# Nanobody design review: SCP2 domain-containing protein

Target, an SCP2 domain-containing protein: MEAIAEKIKARIAGSDFSRSVKFDCGADGVVVLDGTSVSTQNAAADCVISLSRDDLEAMVAGELSPTAAFMQGKLKVDGDMSVAMQLSQVL

Starting nanobody, numbered sequentially: EVQLVESGGGLVQPGRSLTLSCAASGSITDLTPMGWYRQAPGKQRELVAAILGSFIDYADSVKGRFTISRDNAKNSIYLQMNSLRPEDTALYYCARGKNYKDGELYWGQGTQVTVSS

Computed backbone of the complex, before any changes:
């Protein structure tokens, strides 16, 4: 999870993202964004995106579109969908 | 309850074009994920194109030939299909996000597209 978190941190660092998002990969761990701060410690967030570790890695690598992932049932969104959309624009 | 009604399917010759339409009975917004799927005889249903706000994705087999678009004022999405091939023959379904926490979608009944000489 730490390698994925570092890639996300690098991609979000220059942005004005101000909300909180949790990528929940179940037993493989989490990546929590609070603005541009990125952690692998579990915490509450405005929006929780549930997906596999492999799908998160593919999304960060640009190999899996978030929109296609949702439509294919590979990810689920709990909370404010507008937050997920804002994040998609900066990653 | 949302209903999705597809239209625009038909029989066309290879190399020709069709435009599919999908009208939703409920309002759609830029936060509503929507897409087109297709299922050919004997094959699994596959995602063809997806749209969420300004984010668009296509299956590799249709990139450069198909274009998805959205008109929120008409509660509709469209699929422009150019340079059609026999392998594009399928029942085409419209899908719309229903419950994002559970990954549920609303589905249309489908419109048949047949590409044959």
């Amino acid at each position: 999870m730490e390698a994925i978190a570092e890639k996300i941190k690098a991609r979000i660092a220059g942005s004005d993202f101000s909300r909180s998002v949790k990528f929940d990969c179940g037993a493989d761990g989490v990546v929590v964004l609070d603005g541009t701060s990125v952690s692998t410690q579990n915490a509450a967030a405005d929006c929780v995106i549930s997906l596999s570790r492999d799908d998160l890695e593919a999304m960060v690598a640009g190999e899996l579109s978030p929109t296609a992932a949702f439509m294919q049932g590979k990810l689920k969104v709990d909370g404010d969908m507008s937050v997920a959309m804002q994040l998609s624009q900066v990653l | 309850e949302v209903q999705l009604v597809e239209s625009g399917g038909g029989l066309v010759q290879p190399g020709r074009s069709l435009t599919l339409s999908c009208a939703a009975s409920g309002s759609i917004t830029d936060l509503t994920p929507m897409g087109w799927y297709r299922q050919a005889p004997g094959k699994q249903r596959e995602l063809v194109a997806a749209i969420l706000g300004s984010f668009i994705d296509y299956a590799d087999s249709v990139k450069g030939r198909f274009t998805i678009s959205r008109d929120n004022a008409k509660n509709s999405i469209y699929l422009q299909m150019n340079s059609l091939r026999p392998e594009d023959t399928a029942l085409y379904y419209c899908a719309r996000g229903k419950n994002y926490k559970d990954g549920e979608l609303y589905w249309g009944q489908g419109t048949q597209v047949t590409v044959s000489s």

All structures are computed, and each binding outcome is a prediction from the modeled interface, not a measurement.

## Trial 1: G97V

G97V, compared with the starting design, is predicted to greatly enhance affinity. Gly97 in the binder's CDR3 only grazes target Phe70, whereas valine rests against it. The added hydrophobic contact plausibly explains the gain in this background. The variant becomes the incumbent.

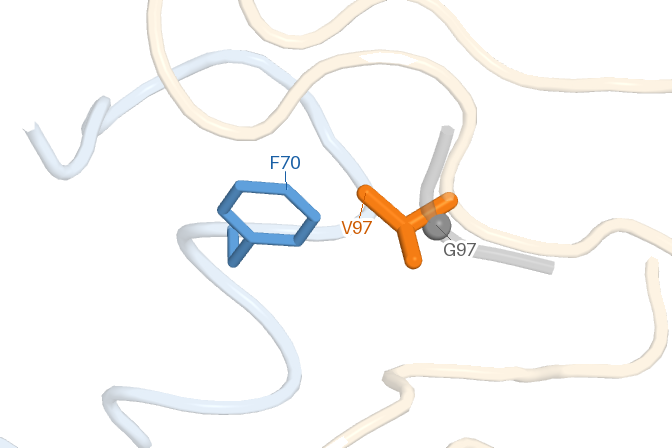
G97V beside target Phe70, with the old side chain gray, the new one orange and target residues blue. Dashes in these pictures mark polar contacts in a single prediction; only those that persist from model to model count as bonds in the text.

## Trial 2: G103E

In silico, the G103E variant's affinity declines sharply relative to the incumbent. CDR3 Gly103 lies at the fringe of target Phe70 and Lys76, and the variant cannot be placed reliably. Although glutamate could in principle pair with lysine, the loop may need glycine's small size or backbone freedom.

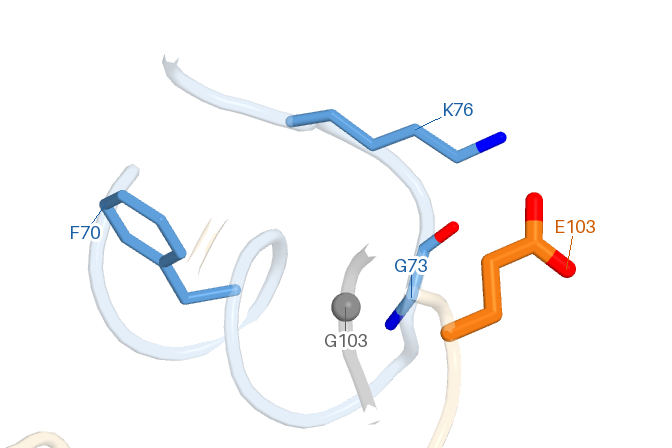
G103E with target Phe70, Gly73 and Lys76.

## Trial 3: D57T+L105K

Predicted affinity for D57T+L105K is severely compromised. In CDR2, Asp57 contacts target Ser65 and Ala68, while threonine meets Thr67 and Ala68. In CDR3, Lys105 keeps leucine's contact with target Met71 and adds a hydrogen bond to its backbone.

Binder Val97 also reaches Met71, but framework Tyr37 stops packing there, and binder Leu52 leaves target Thr67. These losses may outweigh the new bond, though neither replacement can be blamed alone.

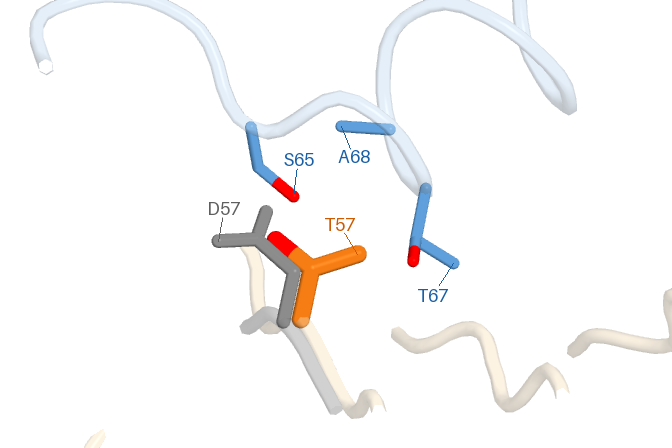
D57T with target Ser65, Thr67 and Ala68.

## Trial 4: D30G+D57N

For D30G+D57N, binding is expected to deteriorate greatly. In the incumbent, CDR1 Asp30 skims target Met85, and CDR2 Asp57 lies against target Ser65 and Ala68. Both replacements remove a negative charge, but the variant's placement is too uncertain for contacts to explain the decline.

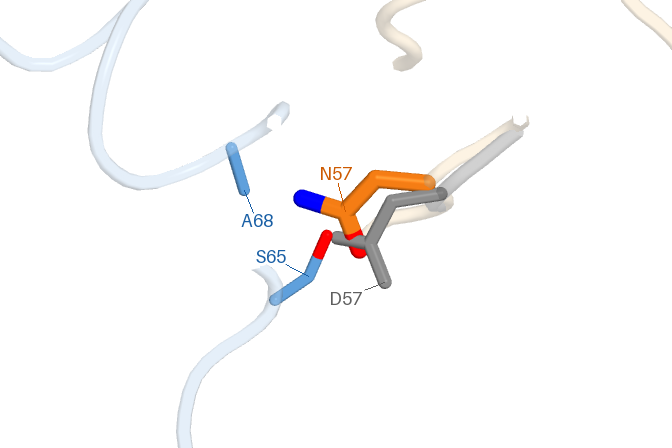
D57N, laid onto the earlier design's pose, with target Ser65 and Ala68.

## Trial 5: G53M+F55Y

G53M+F55Y, compared with the incumbent, is predicted to reduce affinity substantially. In CDR2, Met53 settles against target Met85, which glycine hardly reaches. Binder Phe55 covers target Met85, Ser88 and Gln89, but tyrosine keeps only Ser88, hydrogen-bonding to its backbone. Binder Leu52 also loses target Met81. The new contacts seem a poor exchange for the earlier packing around these methionines.

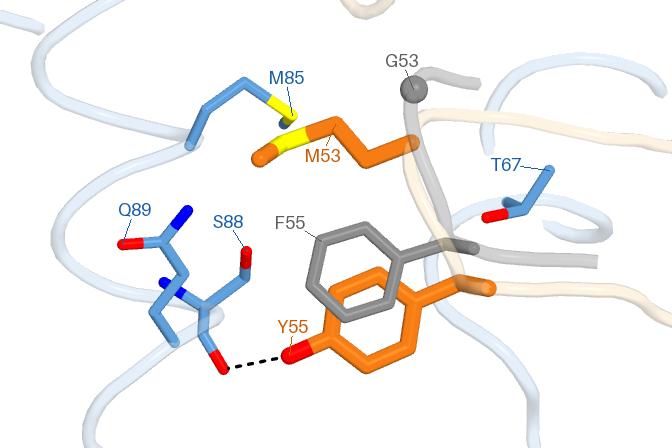
G53M+F55Y with target Thr67, Met85, Ser88 and Gln89.

## Trial 6: D30N+D57I

In silico, affinity for D30N+D57I falls far below the incumbent's. Binder Asn30, like aspartate, only brushes target Met85. Binder Ile57 keeps target Ala68 but loses Ser65, while binder Leu52 and Leu105 part from target Thr67 and Met71, respectively. The repeated declines suggest that aspartate suits this partly polar spot, although each Asp57 replacement comes with a second change.

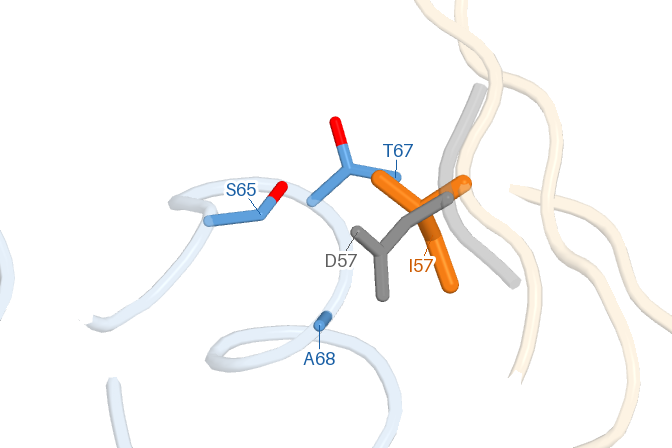
D57I with target Ser65, Thr67 and Ala68.

## Trial 7: Y100E

Computed affinity for Y100E is heavily compromised relative to the incumbent. CDR3 Tyr100 nestles among target Phe70, Val77 and Met81 and forms a backbone-to-backbone hydrogen bond with Val77. Glutamate retains that bond but packs only against Phe70, and binder Leu105 loses target Met71. A charged side chain is probably a poor substitute for a ring on this hydrophobic patch.

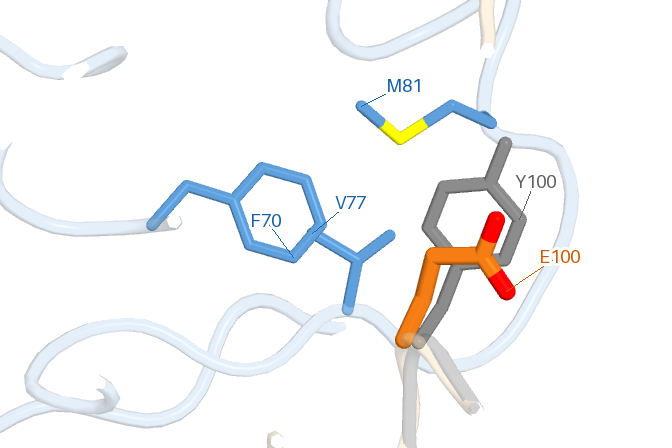
Y100E with target Phe70, Val77 and Met81.

## Trial 8: M34N

For M34N, modeled binding deteriorates relative to the incumbent. CDR1 residue 34 has only marginal contact with target Met71 before and after, so contacts do not explain the result. This position usually faces a nanobody's core, where a polar asparagine could weaken support for the loop.

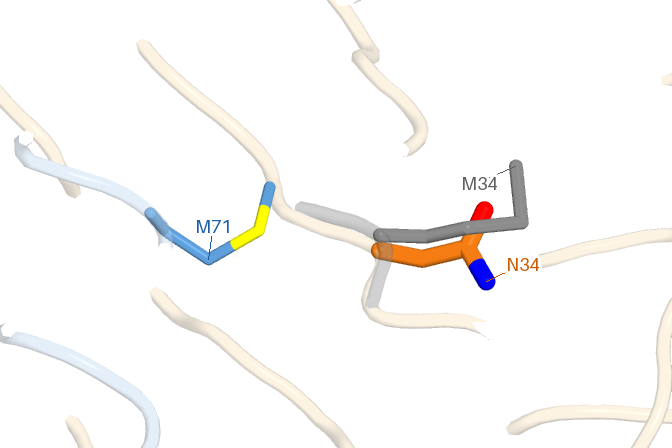
M34N with target Met71.

## Trial 9: P33A+F55L

P33A+F55L, compared with the incumbent, is predicted to enhance affinity. CDR1 Ala33 keeps proline's contact with target Phe70. CDR2 Leu55 holds target Met85 but gives up Ser88 and Gln89. Elsewhere, binder Leu105 gains target Phe70, and binder Leu52 loses target Met81.

The smaller side chains may let the binder settle better around Phe70, but their contributions cannot be separated. Both replacements carry forward.

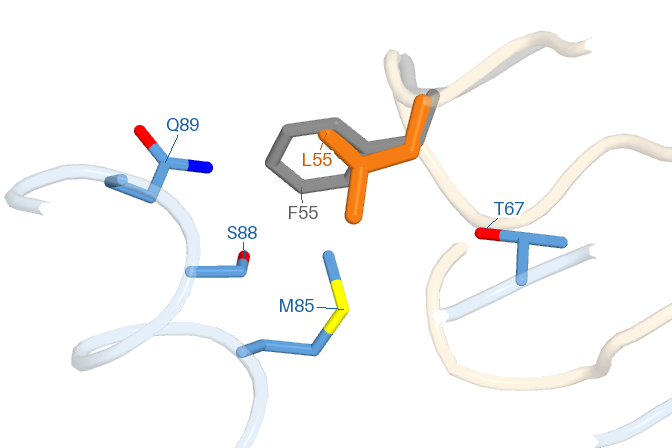
F55L with target Thr67, Met85, Ser88 and Gln89.

## Trial 10: G35R+G53Y

In silico, the G35R+G53Y variant's affinity drops steeply from the incumbent's. CDR1 Gly35 lightly touches target Met71, while CDR2 Gly53 now makes no consistent target contact. The variant has no dependable binding pose. Large side chains in place of these glycines may crowd the interface or distort the loops.

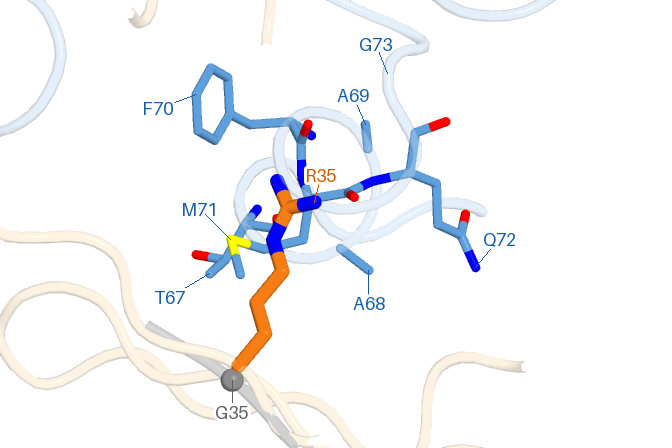
G35R, laid onto the earlier design's pose, with target residues Thr67 through Gly73.

## Trial 11: L52T+D102S

Predicted affinity for L52T+D102S is improved over the incumbent. CDR2 Leu52 leans on target Thr67 and Met85, and threonine trades that packing for a hydrogen bond to Thr67. CDR3 Ser102, like aspartate, scarcely meets target Lys76. Binder Leu31 gains target Met81, and binder Leu55 gains target Thr67 and Ser88.

A small polar partner for Thr67 may let neighboring leucines close in, though D102S could also contribute. Both replacements join the incumbent.

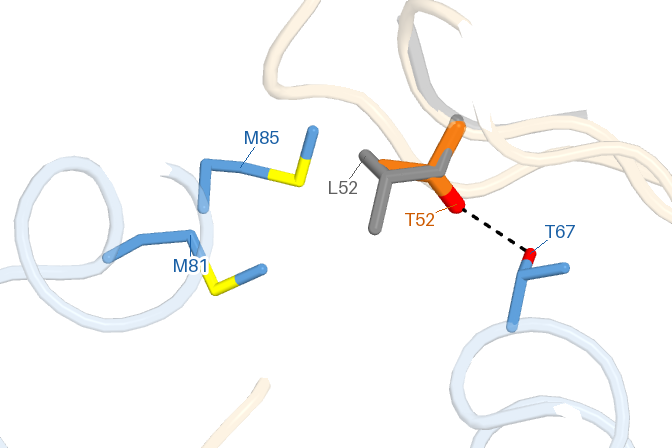
L52T with target Thr67, Met81 and Met85.

## Trial 12: L31I+S102G

For L31I+S102G, binding is expected to deteriorate markedly. The incumbent's CDR1 Leu31 spans target Met81, Ser82 and Met85, while its Ser102 only grazes target Lys76. The variant cannot be positioned with confidence. Isoleucine's branching near the backbone might fit the target helix poorly, or glycine might loosen CDR3.

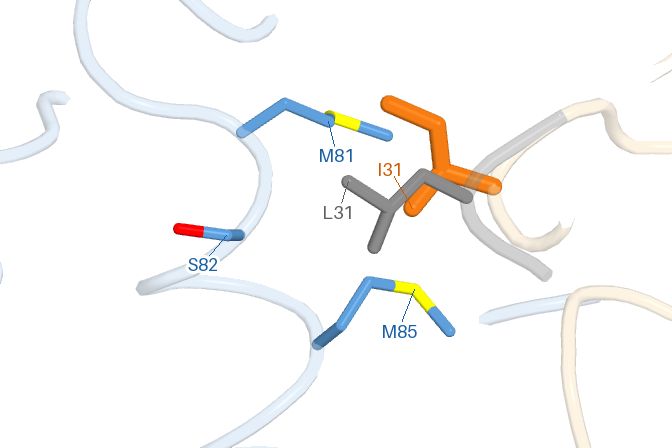
L31I with target Met81, Ser82 and Met85.

## Trial 13: I51Y+Y100S

I51Y+Y100S, compared with the incumbent, is predicted to reduce affinity greatly. CDR2 residue 51 stays at the margin of target Thr67. Binder Ser100 keeps tyrosine's contacts with target Phe70 and Val77 and adds a hydrogen bond to the Val77 backbone, but loses Met81.

Binder Leu31 also loses target Met81 and Ser82. Binder Ala50 shifts from target Thr67 to Met71, and binder Thr52 now packs against both. Uncovering Met81 may cost more than the new contacts return.

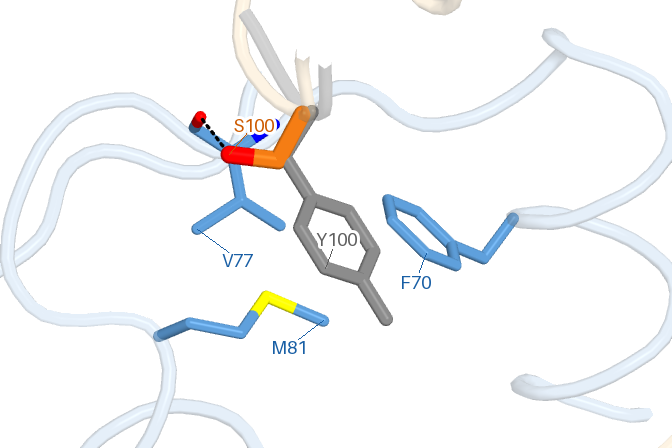
Y100S with target Phe70, Val77 and Met81.

## Trial 14: Y100H

In silico, the Y100H variant's affinity declines sharply relative to the incumbent. Histidine preserves tyrosine's contacts with target Phe70, Val77 and Met81, including the backbone bond. However, binder Tyr37 no longer packs against target Met71, and binder Leu105 loses target Phe70 and Met71. Tyrosine's larger, more hydrophobic ring may support the surrounding interface in a way histidine cannot.

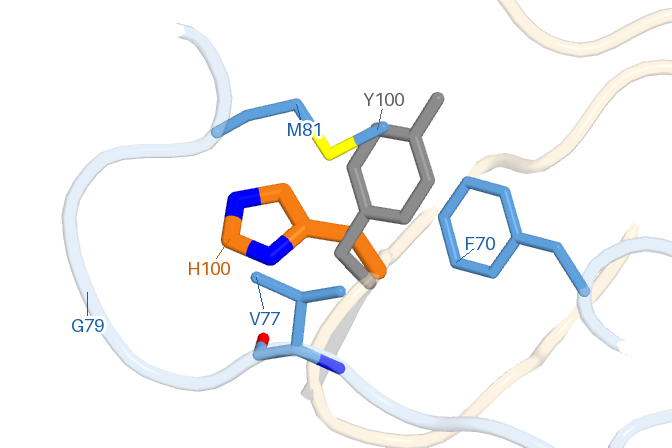
Y100H with target Phe70, Val77, Gly79 and Met81.

## Trial 15: V97G

For V97G, predicted binding persists about unchanged from the incumbent. Restoring glycine removes most of this position's contact with target Phe70, and binder Tyr100 loses its packing against target Val77.

The contrast with trial 1 suggests that valine's value depends on its surroundings. Binder Leu105, which now also covers Phe70, may compensate. The incumbent keeps Val97.

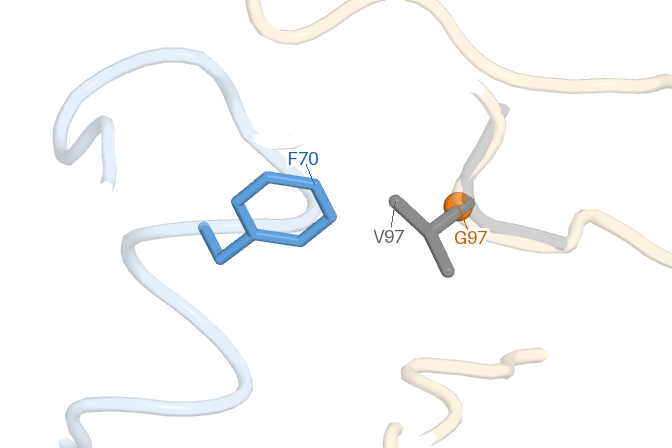
V97G with target Phe70.

## Trial 16: A50G+L105Y

Computed affinity for A50G+L105Y is severely compromised relative to the incumbent. CDR2 Ala50 sits against target Thr67, whereas glycine only skims Thr67 and Met71. CDR3 Tyr105 keeps leucine's contacts with target Phe70 and Met71.

Binder Asp57 gains a hydrogen bond to target Ser65 and contact with Thr67, but Thr67 loses its bond to binder Thr52 and its packing with binder Leu55. Either the missing methyl group or the bulkier ring could unsettle CDR2.

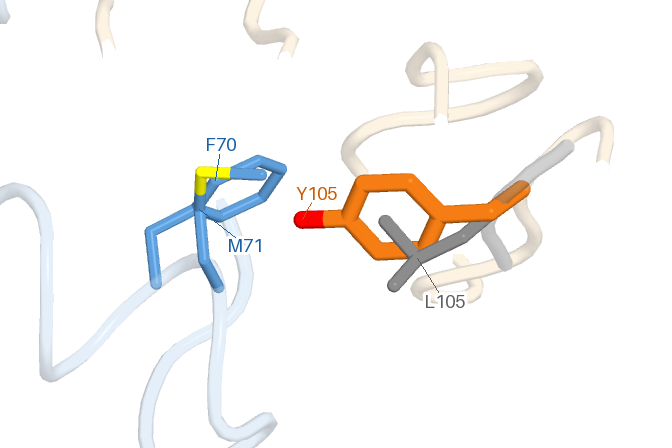
L105Y with target Phe70 and Met71.

## Final design

The best design comes from trial 11 and carries P33A+L52T+F55L+G97V+D102S. It is predicted to bind far better than the start, with a confidently modeled interface.

Final sequence: EVQLVESGGGLVQPGRSLTLSCAASGSITDLTAMGWYRQAPGKQRELVAAITGSLIDYADSVKGRFTISRDNAKNSIYLQMNSLRPEDTALYYCARVKNYKSGELYWGQGTQVTVSS

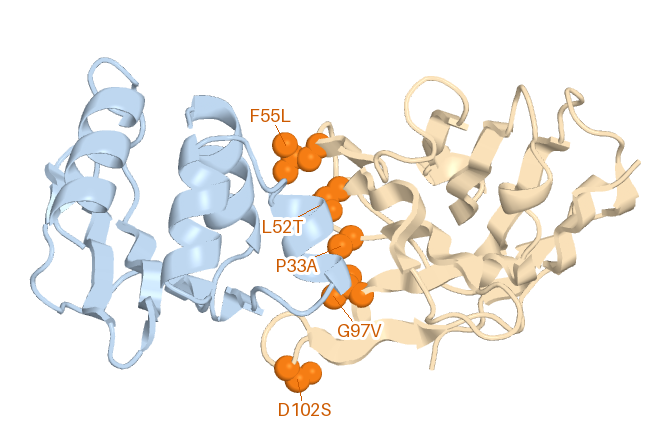
The final complex, with the target pale blue, the binder pale orange and side chains that differ from the start as orange spheres.

## What this target wants from a binder

The predictions favor hydrophobic cover for the target's helices. Binder Ala33, Val97 and Leu105 surround target Phe70, although Val97 appears dispensable in the final design. Leu105 and framework Tyr37 and Leu47 cover target Met71, with Tyr37 also bonding to its backbone. Binder Leu31 and Leu55 cover the surface around target Met81 and Met85.

At the target's strand, the predictions favor a large aromatic side chain at binder position 100, where tyrosine outperforms glutamate and histidine. Binder Tyr100 and Lys101 pair with the backbone of target Val77, and Lys101 forms a salt bridge with target Asp78. Around target Ser65, Thr67 and Ala68, compact binder residues fare best: Ala50, a hydrogen-bonding Thr52 and Asp57.

The predictions argue against shrinking binder Tyr100, putting glutamate at Gly103 or putting asparagine at Met34. Paired replacements warn, less specifically, against enlarging binder Gly35 or Gly53 and against disturbing Leu31, Ala50, Asp57 or Leu105. An added hydrogen bond tends not to help predicted affinity when neighboring packing is lost.